# Designing a minibinder for the acetyltransferase YdaF

The target is the ribosomal N-acetyltransferase YdaF from Avibacterium.

Target sequence: MSIDAQPNEQAARQLLQQWASVSDPYYLAIIDKATQKAVGLFSLMRIDPKNRTIEMGWVIYSESLKHSRVATEAQFLAMQYVFETLHYRRYEWKCDSLNQPSFNAAKRLGFQFEGIFRRALVYKGRNRDTAWFSMLQEEWQAMKPKFQRWLSADNFDATGRQLRSLQDC

Starting binder sequence: MTLKELFEKLAKEGKIITSEDDDRKVYLYFLKDLNEIPPPDQELIIDLIFEDEDFKKKFFKALKEYLENGIDPQDVFFEI

In silico complex, binder last:
Amino acid sequence: MSIDAQPNEQAARQLLQQWASVSDPYYLAIIDKATQKAVGLFSLMRIDPKNRTIEMGWVIYSESLKHSRVATEAQFLAMQYVFETLHYRRYEWKCDSLNQPSFNAAKRLGFQFEGIFRRALVYKGRNRDTAWFSMLQEEWQAMKPKFQRWLSADNFDATGRQLRSLQDC
Amino acid sequence: MTLKELFEKLAKEGKIITSEDDDRKVYLYFLKDLNEIPPPDQELIIDLIFEDEDFKKKFFKALKEYLENGIDPQDVFFEI
């Protein structure tokens, strides 16, 4: 799909209105309740209602949001919506296989690694192998209470650091 | 209408994913619903998206890479 270049704020505003007419991807703004500002954006995409599979993608976090409680909460809300409101079976995460931060984020969030699609794309003069991850409906049932324990206020000290990791919850 | 009041109204209309837990810190807002609200309220939400300068810079860089090179945003900001 080809999209015109959107290098300035006015053109990006027009793009957001175009996105309002698109049913895939479903773009979601991540809004910080305290500041009432957008601090990130991601999407639910490659939506297959017949097989009930869906992808988390198009992820942009502000620097302050990266590795924060707020980023994990945003992912939790999206997972809960997918599995509990939409009743989907398979929730996917993809990234460039060289993207170690995204690879590690998927593992931390409870996605199961499935493999590498070799030479899936070419961009910027190189092959892009794609790492594939998924979370299944049954796995969400085990992950949900881990997220709830991790996000609880008593899991954070006075400086905002976690007392237990998500994996150990 | 303040931005807070607008989001509270949108939450009542089912247009925001949120949590009832009082220690939760985020909303998720579906952009697909943007055209379903009055234009002045649309401008408030659009202004909100571009108000945080750090996010705005990342958004425009990610958008540029996506349009020019087909790189998904999550792959724009890592080091090889």

All structures here are predictions, and every binding outcome is computed from them rather than measured.

Trial 1. I71V shortens a binder loop residue that rests against the target's Y123 and K124. The modelled interface holds about level, and the starting binder remains the working design. Valine keeps Y123 but loses K124, which suggests that the extra reach of isoleucine adds little.

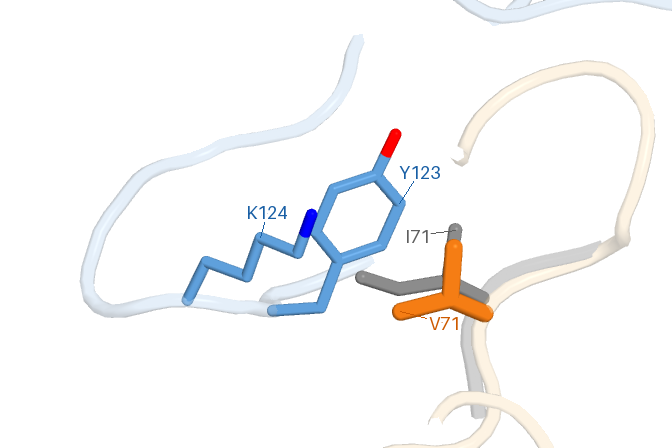
I71V beside the target's Y123 and K124, with the old side chain gray, the new one orange and target residues blue. Only one of the repeated predictions is pictured each time, with dashes for its possible hydrogen bonds; the discussion ignores those that don't recur across predictions.

Trial 2. N35W replaces an asparagine in the binder's second helix that hydrogen-bonds to the backbone of target Q17 and touches A20. This is predicted to boost binding greatly, and it becomes the working design. The tryptophan has no stable target contact in this model, so its own contacts don't explain the gain. Binder I45 now meets target L16 and binder V26 meets target I31, hinting at an indirect change in fit.

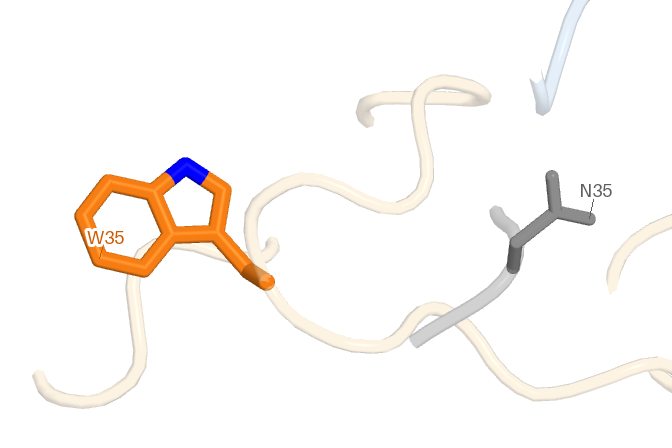
N35W, with the old binder overlaid on the new pose and no target residue near enough to draw.

Trial 3. Y27F+F60A+I71L alters three binder sites. Y27 lies against the target's I31 and K33 and hydrogen-bonds to Q36, F60 touches target P7, and I71 touches target Y123 and R128. The modelled interface deteriorates sharply, so the replacements are dropped. F27 loses the side-chain hydrogen bond, A60 has no lasting contact, and L71 keeps only Y123. Removing the large ring at 60 may be costly, though the effects can't be separated.

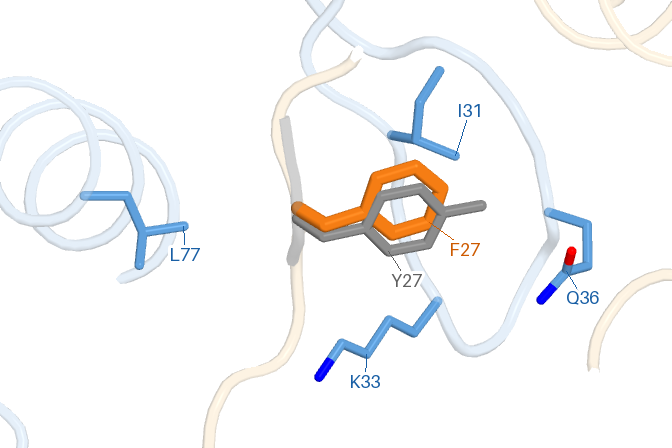
Y27F with the target's I31, K33, Q36 and L77.

Trial 4. In Y29F+L48I, the binder's Y29 pairs backbone to backbone with target A29, while L48 lies along the target strand from A38 to L41. The result is expected to be a stronger binder, and both replacements join the working design. F29 preserves the pairing. I48 sits against the target's I31 and Q36 and forms a backbone hydrogen bond with A38. Its branched side chain may seat this segment better, but the lost hydroxyl at 29 could also contribute.

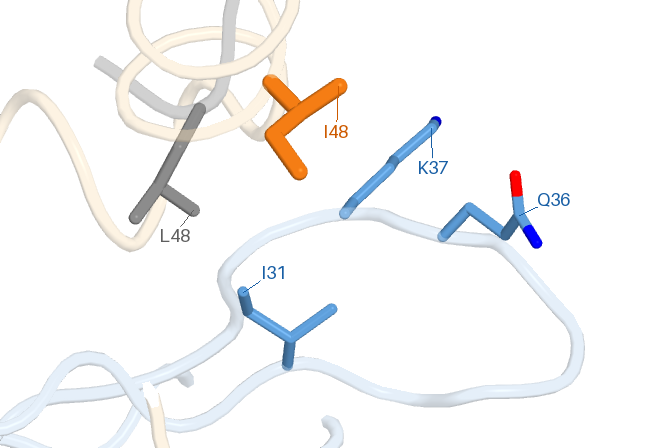
L48I near the target's I31, Q36 and K37, with the old binder overlaid on the new pose.

Trial 5. K25E+W35F+E51I starts from a binder lysine close to the target's positively charged R69, a tryptophan that by now touches target L16 and Q17, and a glutamate against target K37. The modelled interaction gets stronger, and all three are carried forward. E25 forms a salt bridge with R69 and keeps its backbone bonds to target K33 and E73. F35 adds target A20, while I51 stays against K37. Turning repulsion into attraction is a plausible cause, though no replacement is tested alone.

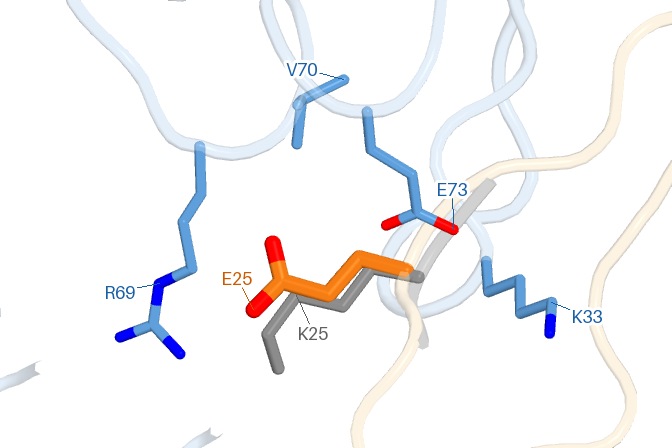
K25E with the target's K33, R69, V70 and E73.

Trial 6. L3A+V26I+I48L changes binder L3, which touches target Q36, V26, which nestles among target V70, E73, A74 and L77, and I48, which meets target I31 and K37. Predicted binding is greatly diminished, and the working design stands. A3 still touches Q36, and I26 adds the target's I30 and I31, but L48 trades I31 and K37 for Q36. Together with trial 4, this suggests a preference for isoleucine at 48, although crowding at 26 is also possible.

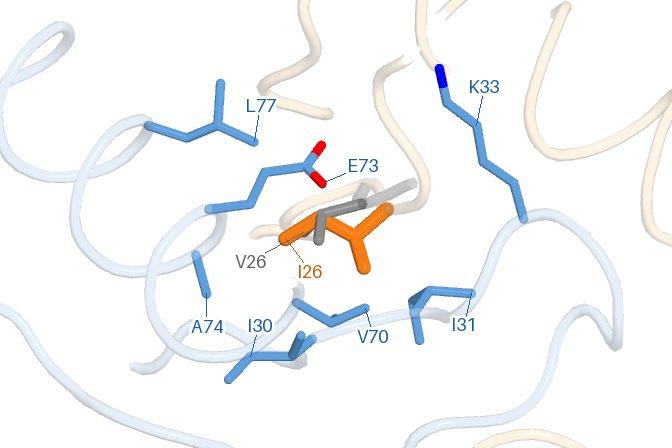
V26I among the target's I30, I31, K33, V70, E73, A74 and L77.

Trial 7. F50I+N69Q replaces a binder ring lying on the target's A12 and L16, plus an asparagine that only grazes target Y123 and K124. This variant is expected to be a much weaker binder and is set aside. I50 keeps A12 but exchanges L16 for R13, and Q69 remains peripheral. Isoleucine probably covers this nonpolar helix face less well than a broad ring does.

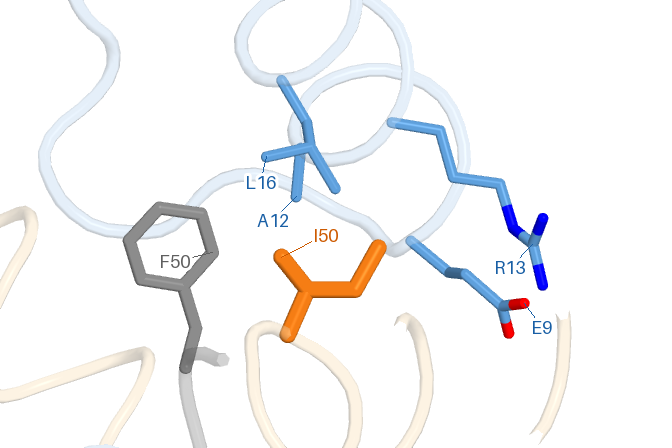
F50I beside the target's E9, A12, R13 and L16.

Trial 8. K32Q+F78H involves binder K32, which leans on target Y26, and F78, which spreads over target D96, L98, N99 and P101. The modelled interface deteriorates, and neither replacement is kept. Q32 gains hydrogen bonds to the target backbone at W19, P25 and Y27, but H78 retains only P101. The smaller, more polar ring may give up more than those bonds return.

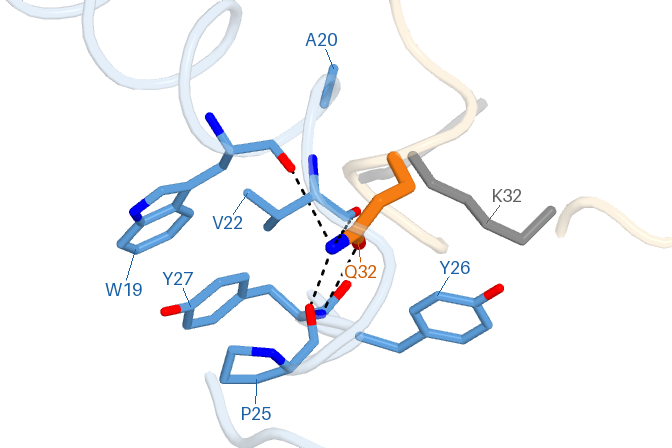
Binder K32Q with the target's W19, A20, V22, P25, Y26 and Y27.

Trial 9. L31F+F59L swaps leucine and phenylalanine at two binder sites. L31 touches target Y27 and pairs with its backbone, while F59 meets target L15, W19 and I60. The pair is predicted to diminish binding, leaving the working design unchanged. F31 adds the target's L16, W19, A29 and L41, whereas L59 keeps only W19. Thinner packing at 59 may outweigh the additions, or the ring at 31 may be too bulky.

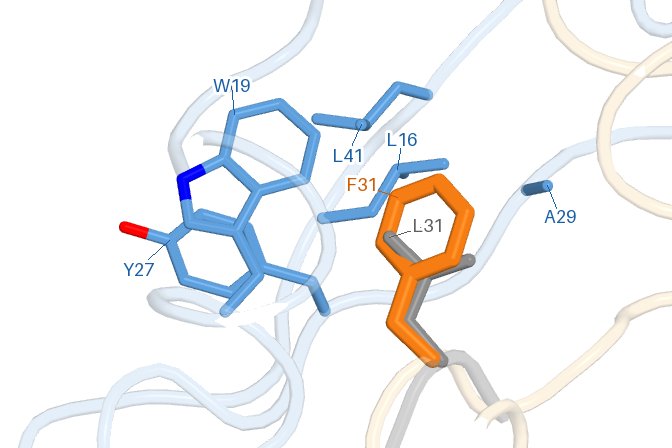
L31F among the target's L16, W19, Y27, A29 and L41.

Trial 10. Y27R+A62D puts charges at binder Y27, which covers target I31 and K33, and A62, which touches target I60. The modelled interaction gets far weaker, and the variant is discarded. R27 keeps the backbone pairing and hydrogen-bonds to target Q36, but its side chain leaves I31. D62 only brushes I60. Both sites face nonpolar side chains, which likely make poor neighbours for a charge.

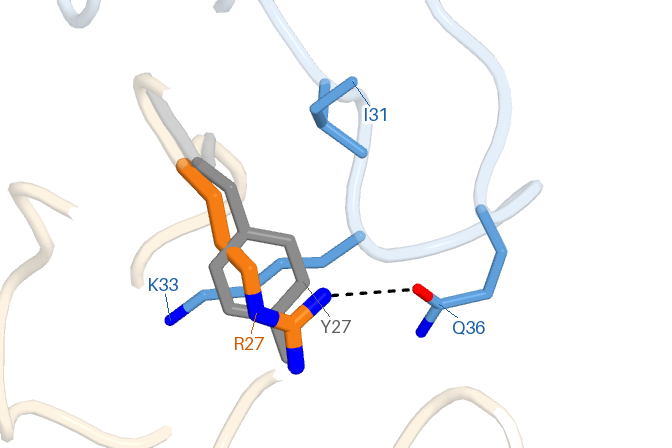
Y27R beside the target's I31, K33 and Q36.

Trial 11. F7V+I49Q+L63V changes three hydrophobic binder residues. F7 touches target I31, I49 lightly contacts target L16, A29 and A38, and L63 meets target I3, L15 and W58. A large drop in binding is predicted, so the working design stays. V7 has no persistent contact, Q49 just grazes target K37, and V63 exchanges I3 for target W19. Smaller or more polar side chains may loosen both the interface and the binder's own fold.

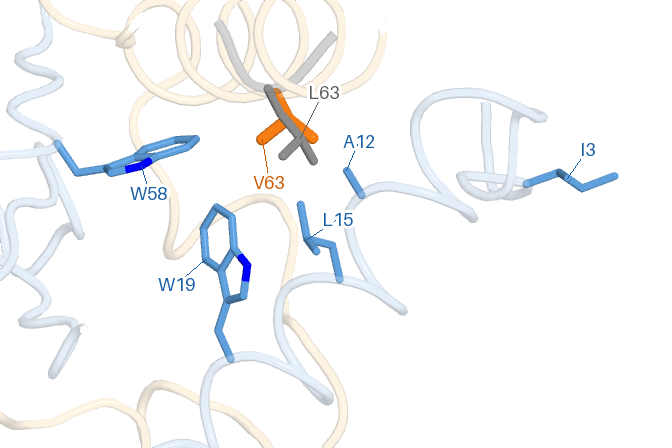
L63V with the target's I3, A12, L15, W19 and W58.

Trial 12. K4Y+P73L+F78I replaces binder K4, at the fringe of target Q36, P73, against target W58 and I60, and F78, on the target patch from D96 to P101. The modelled interface deteriorates substantially, and none is retained. Y4 stays marginal, L73 loses I60, and I78 leaves its patch and merely skims target V59. As in trial 8, the ring at 78 appears hard to substitute, and removing proline may also loosen the loop.

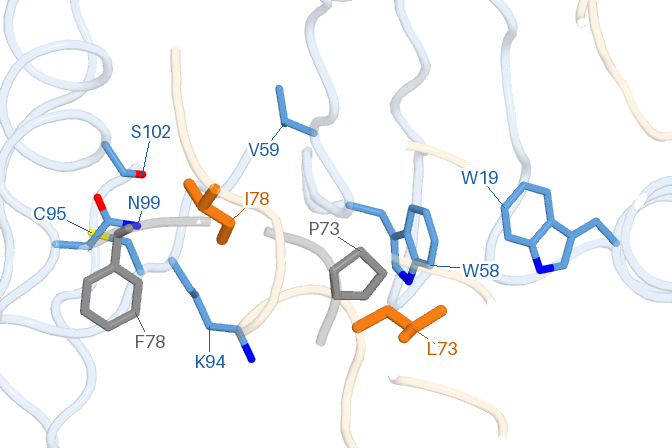
F78I and P73L near the target's W19, W58, V59, K94, C95 and N99, with the old binder overlaid on the new pose.

Trial 13. F50L+I71V+D72L alters binder F50 on target A12 and L16, I71 on target Y123 and K124, and D72, which forms a salt bridge with target R128. The variant is expected to be a weaker binder and is not adopted. L50 keeps both partners, V71 keeps Y123, and L72 gives up the bridge to touch target M45 and W58. Since I71V alone made little difference, the lost charge pair or the smaller side chain at 50 is the likelier cause.

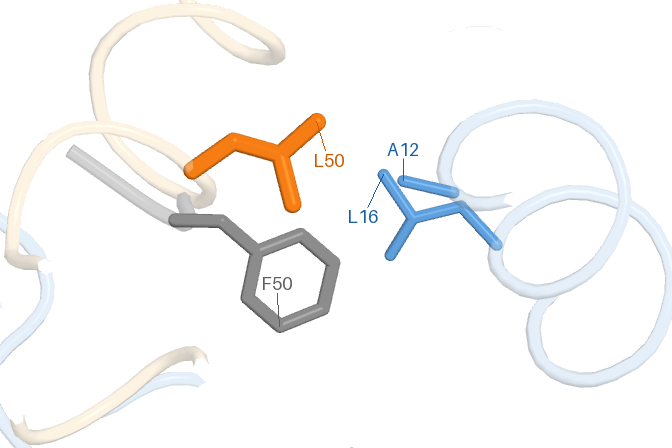
F50L against the target's A12 and L16.

Trial 14. F29Y+L34I restores the hydroxyl at binder position 29, which pairs with the backbone of target A29, and replaces a leucine resting on target L16. The modelled interaction gets much weaker, so the working design is kept. Y29 maintains the pairing, while I34 nearly loses L16. That loss may matter, and phenylalanine at 29 is also on the favored side in trial 4, though the contacts don't show why.

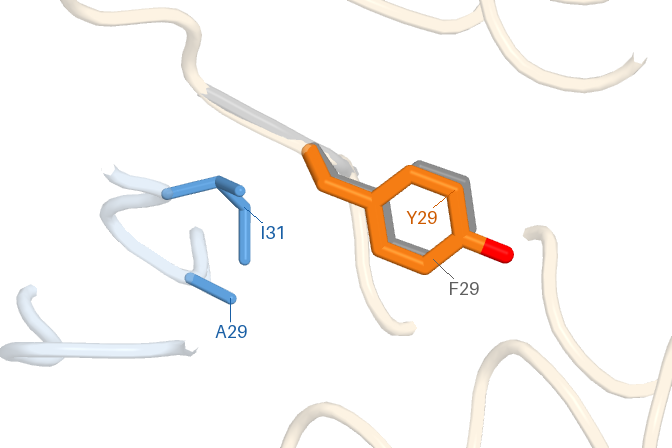
F29Y beside the target's A29 and I31.

Trial 15. L3F+F55Y enlarges binder L3, next to target Q36, and F55, which lies across target A38, V39, G40, L41 and I60. This is predicted to diminish binding severely and is not carried forward. F3 adds target I31. Y55 keeps G40 and I60 and gains target S62, but loses the other three. The hydroxyl may push the ring off its nonpolar seat, although F3 could share the responsibility.

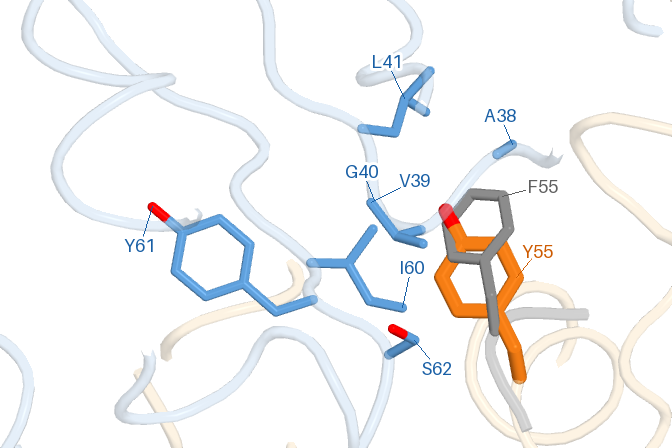
F55Y with the target's A38, V39, G40, L41, I60, Y61 and S62.

The best design overall comes from trial 5 and carries K25E+Y29F+N35F+L48I+E51I. Its interface is confidently modelled, and it is expected to be a far stronger binder than the starting design.

Final binder sequence: MTLKELFEKLAKEGKIITSEDDDREVYLFFLKDLFEIPPPDQELIIDIIFIDEDFKKKFFKALKEYLENGIDPQDVFFEI

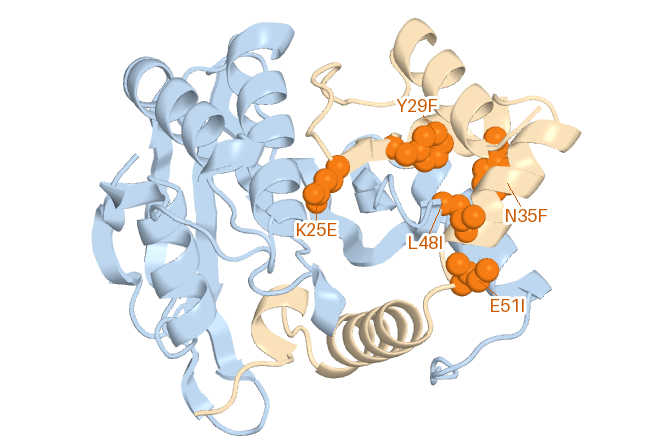
The final complex, with the target pale blue, the binder pale orange and side chains that differ from the start as orange spheres.

What does YdaF want from a binder? The predictions favor a strand and its flanks, binder positions 25 to 31, whose backbone pairs with the target's Y27, A29, I31 and K33. Along it, they favor an acid at 25 facing target R69, valine at 26, tyrosine at 27, leucine at 28 and phenylalanine at 29.

Nonpolar packing carries much of the remaining modelled interface. Binder L34, F50 and an aromatic residue at 35 cover target L16. Binder I48 and F55 lie along the target segment from K37 to L41, while binder F59, F60 and L63 gather around target L15. Near the binder's end, P73 meets target W58, F78 covers target L98 and P101, and the acids at 72 and 75 pair with target R128.

The predictions argue against replacing the phenylalanines at binder positions 50, 55, 59, 60 and 78, adding charges at 27 and 62, or removing the acid at 72. Position 71 tolerates valine. Most of these preferences rest on combined replacements, so they are tentative for any single position, and trials 6, 8 and 9 show that new contacts at one site need not improve the design as a whole.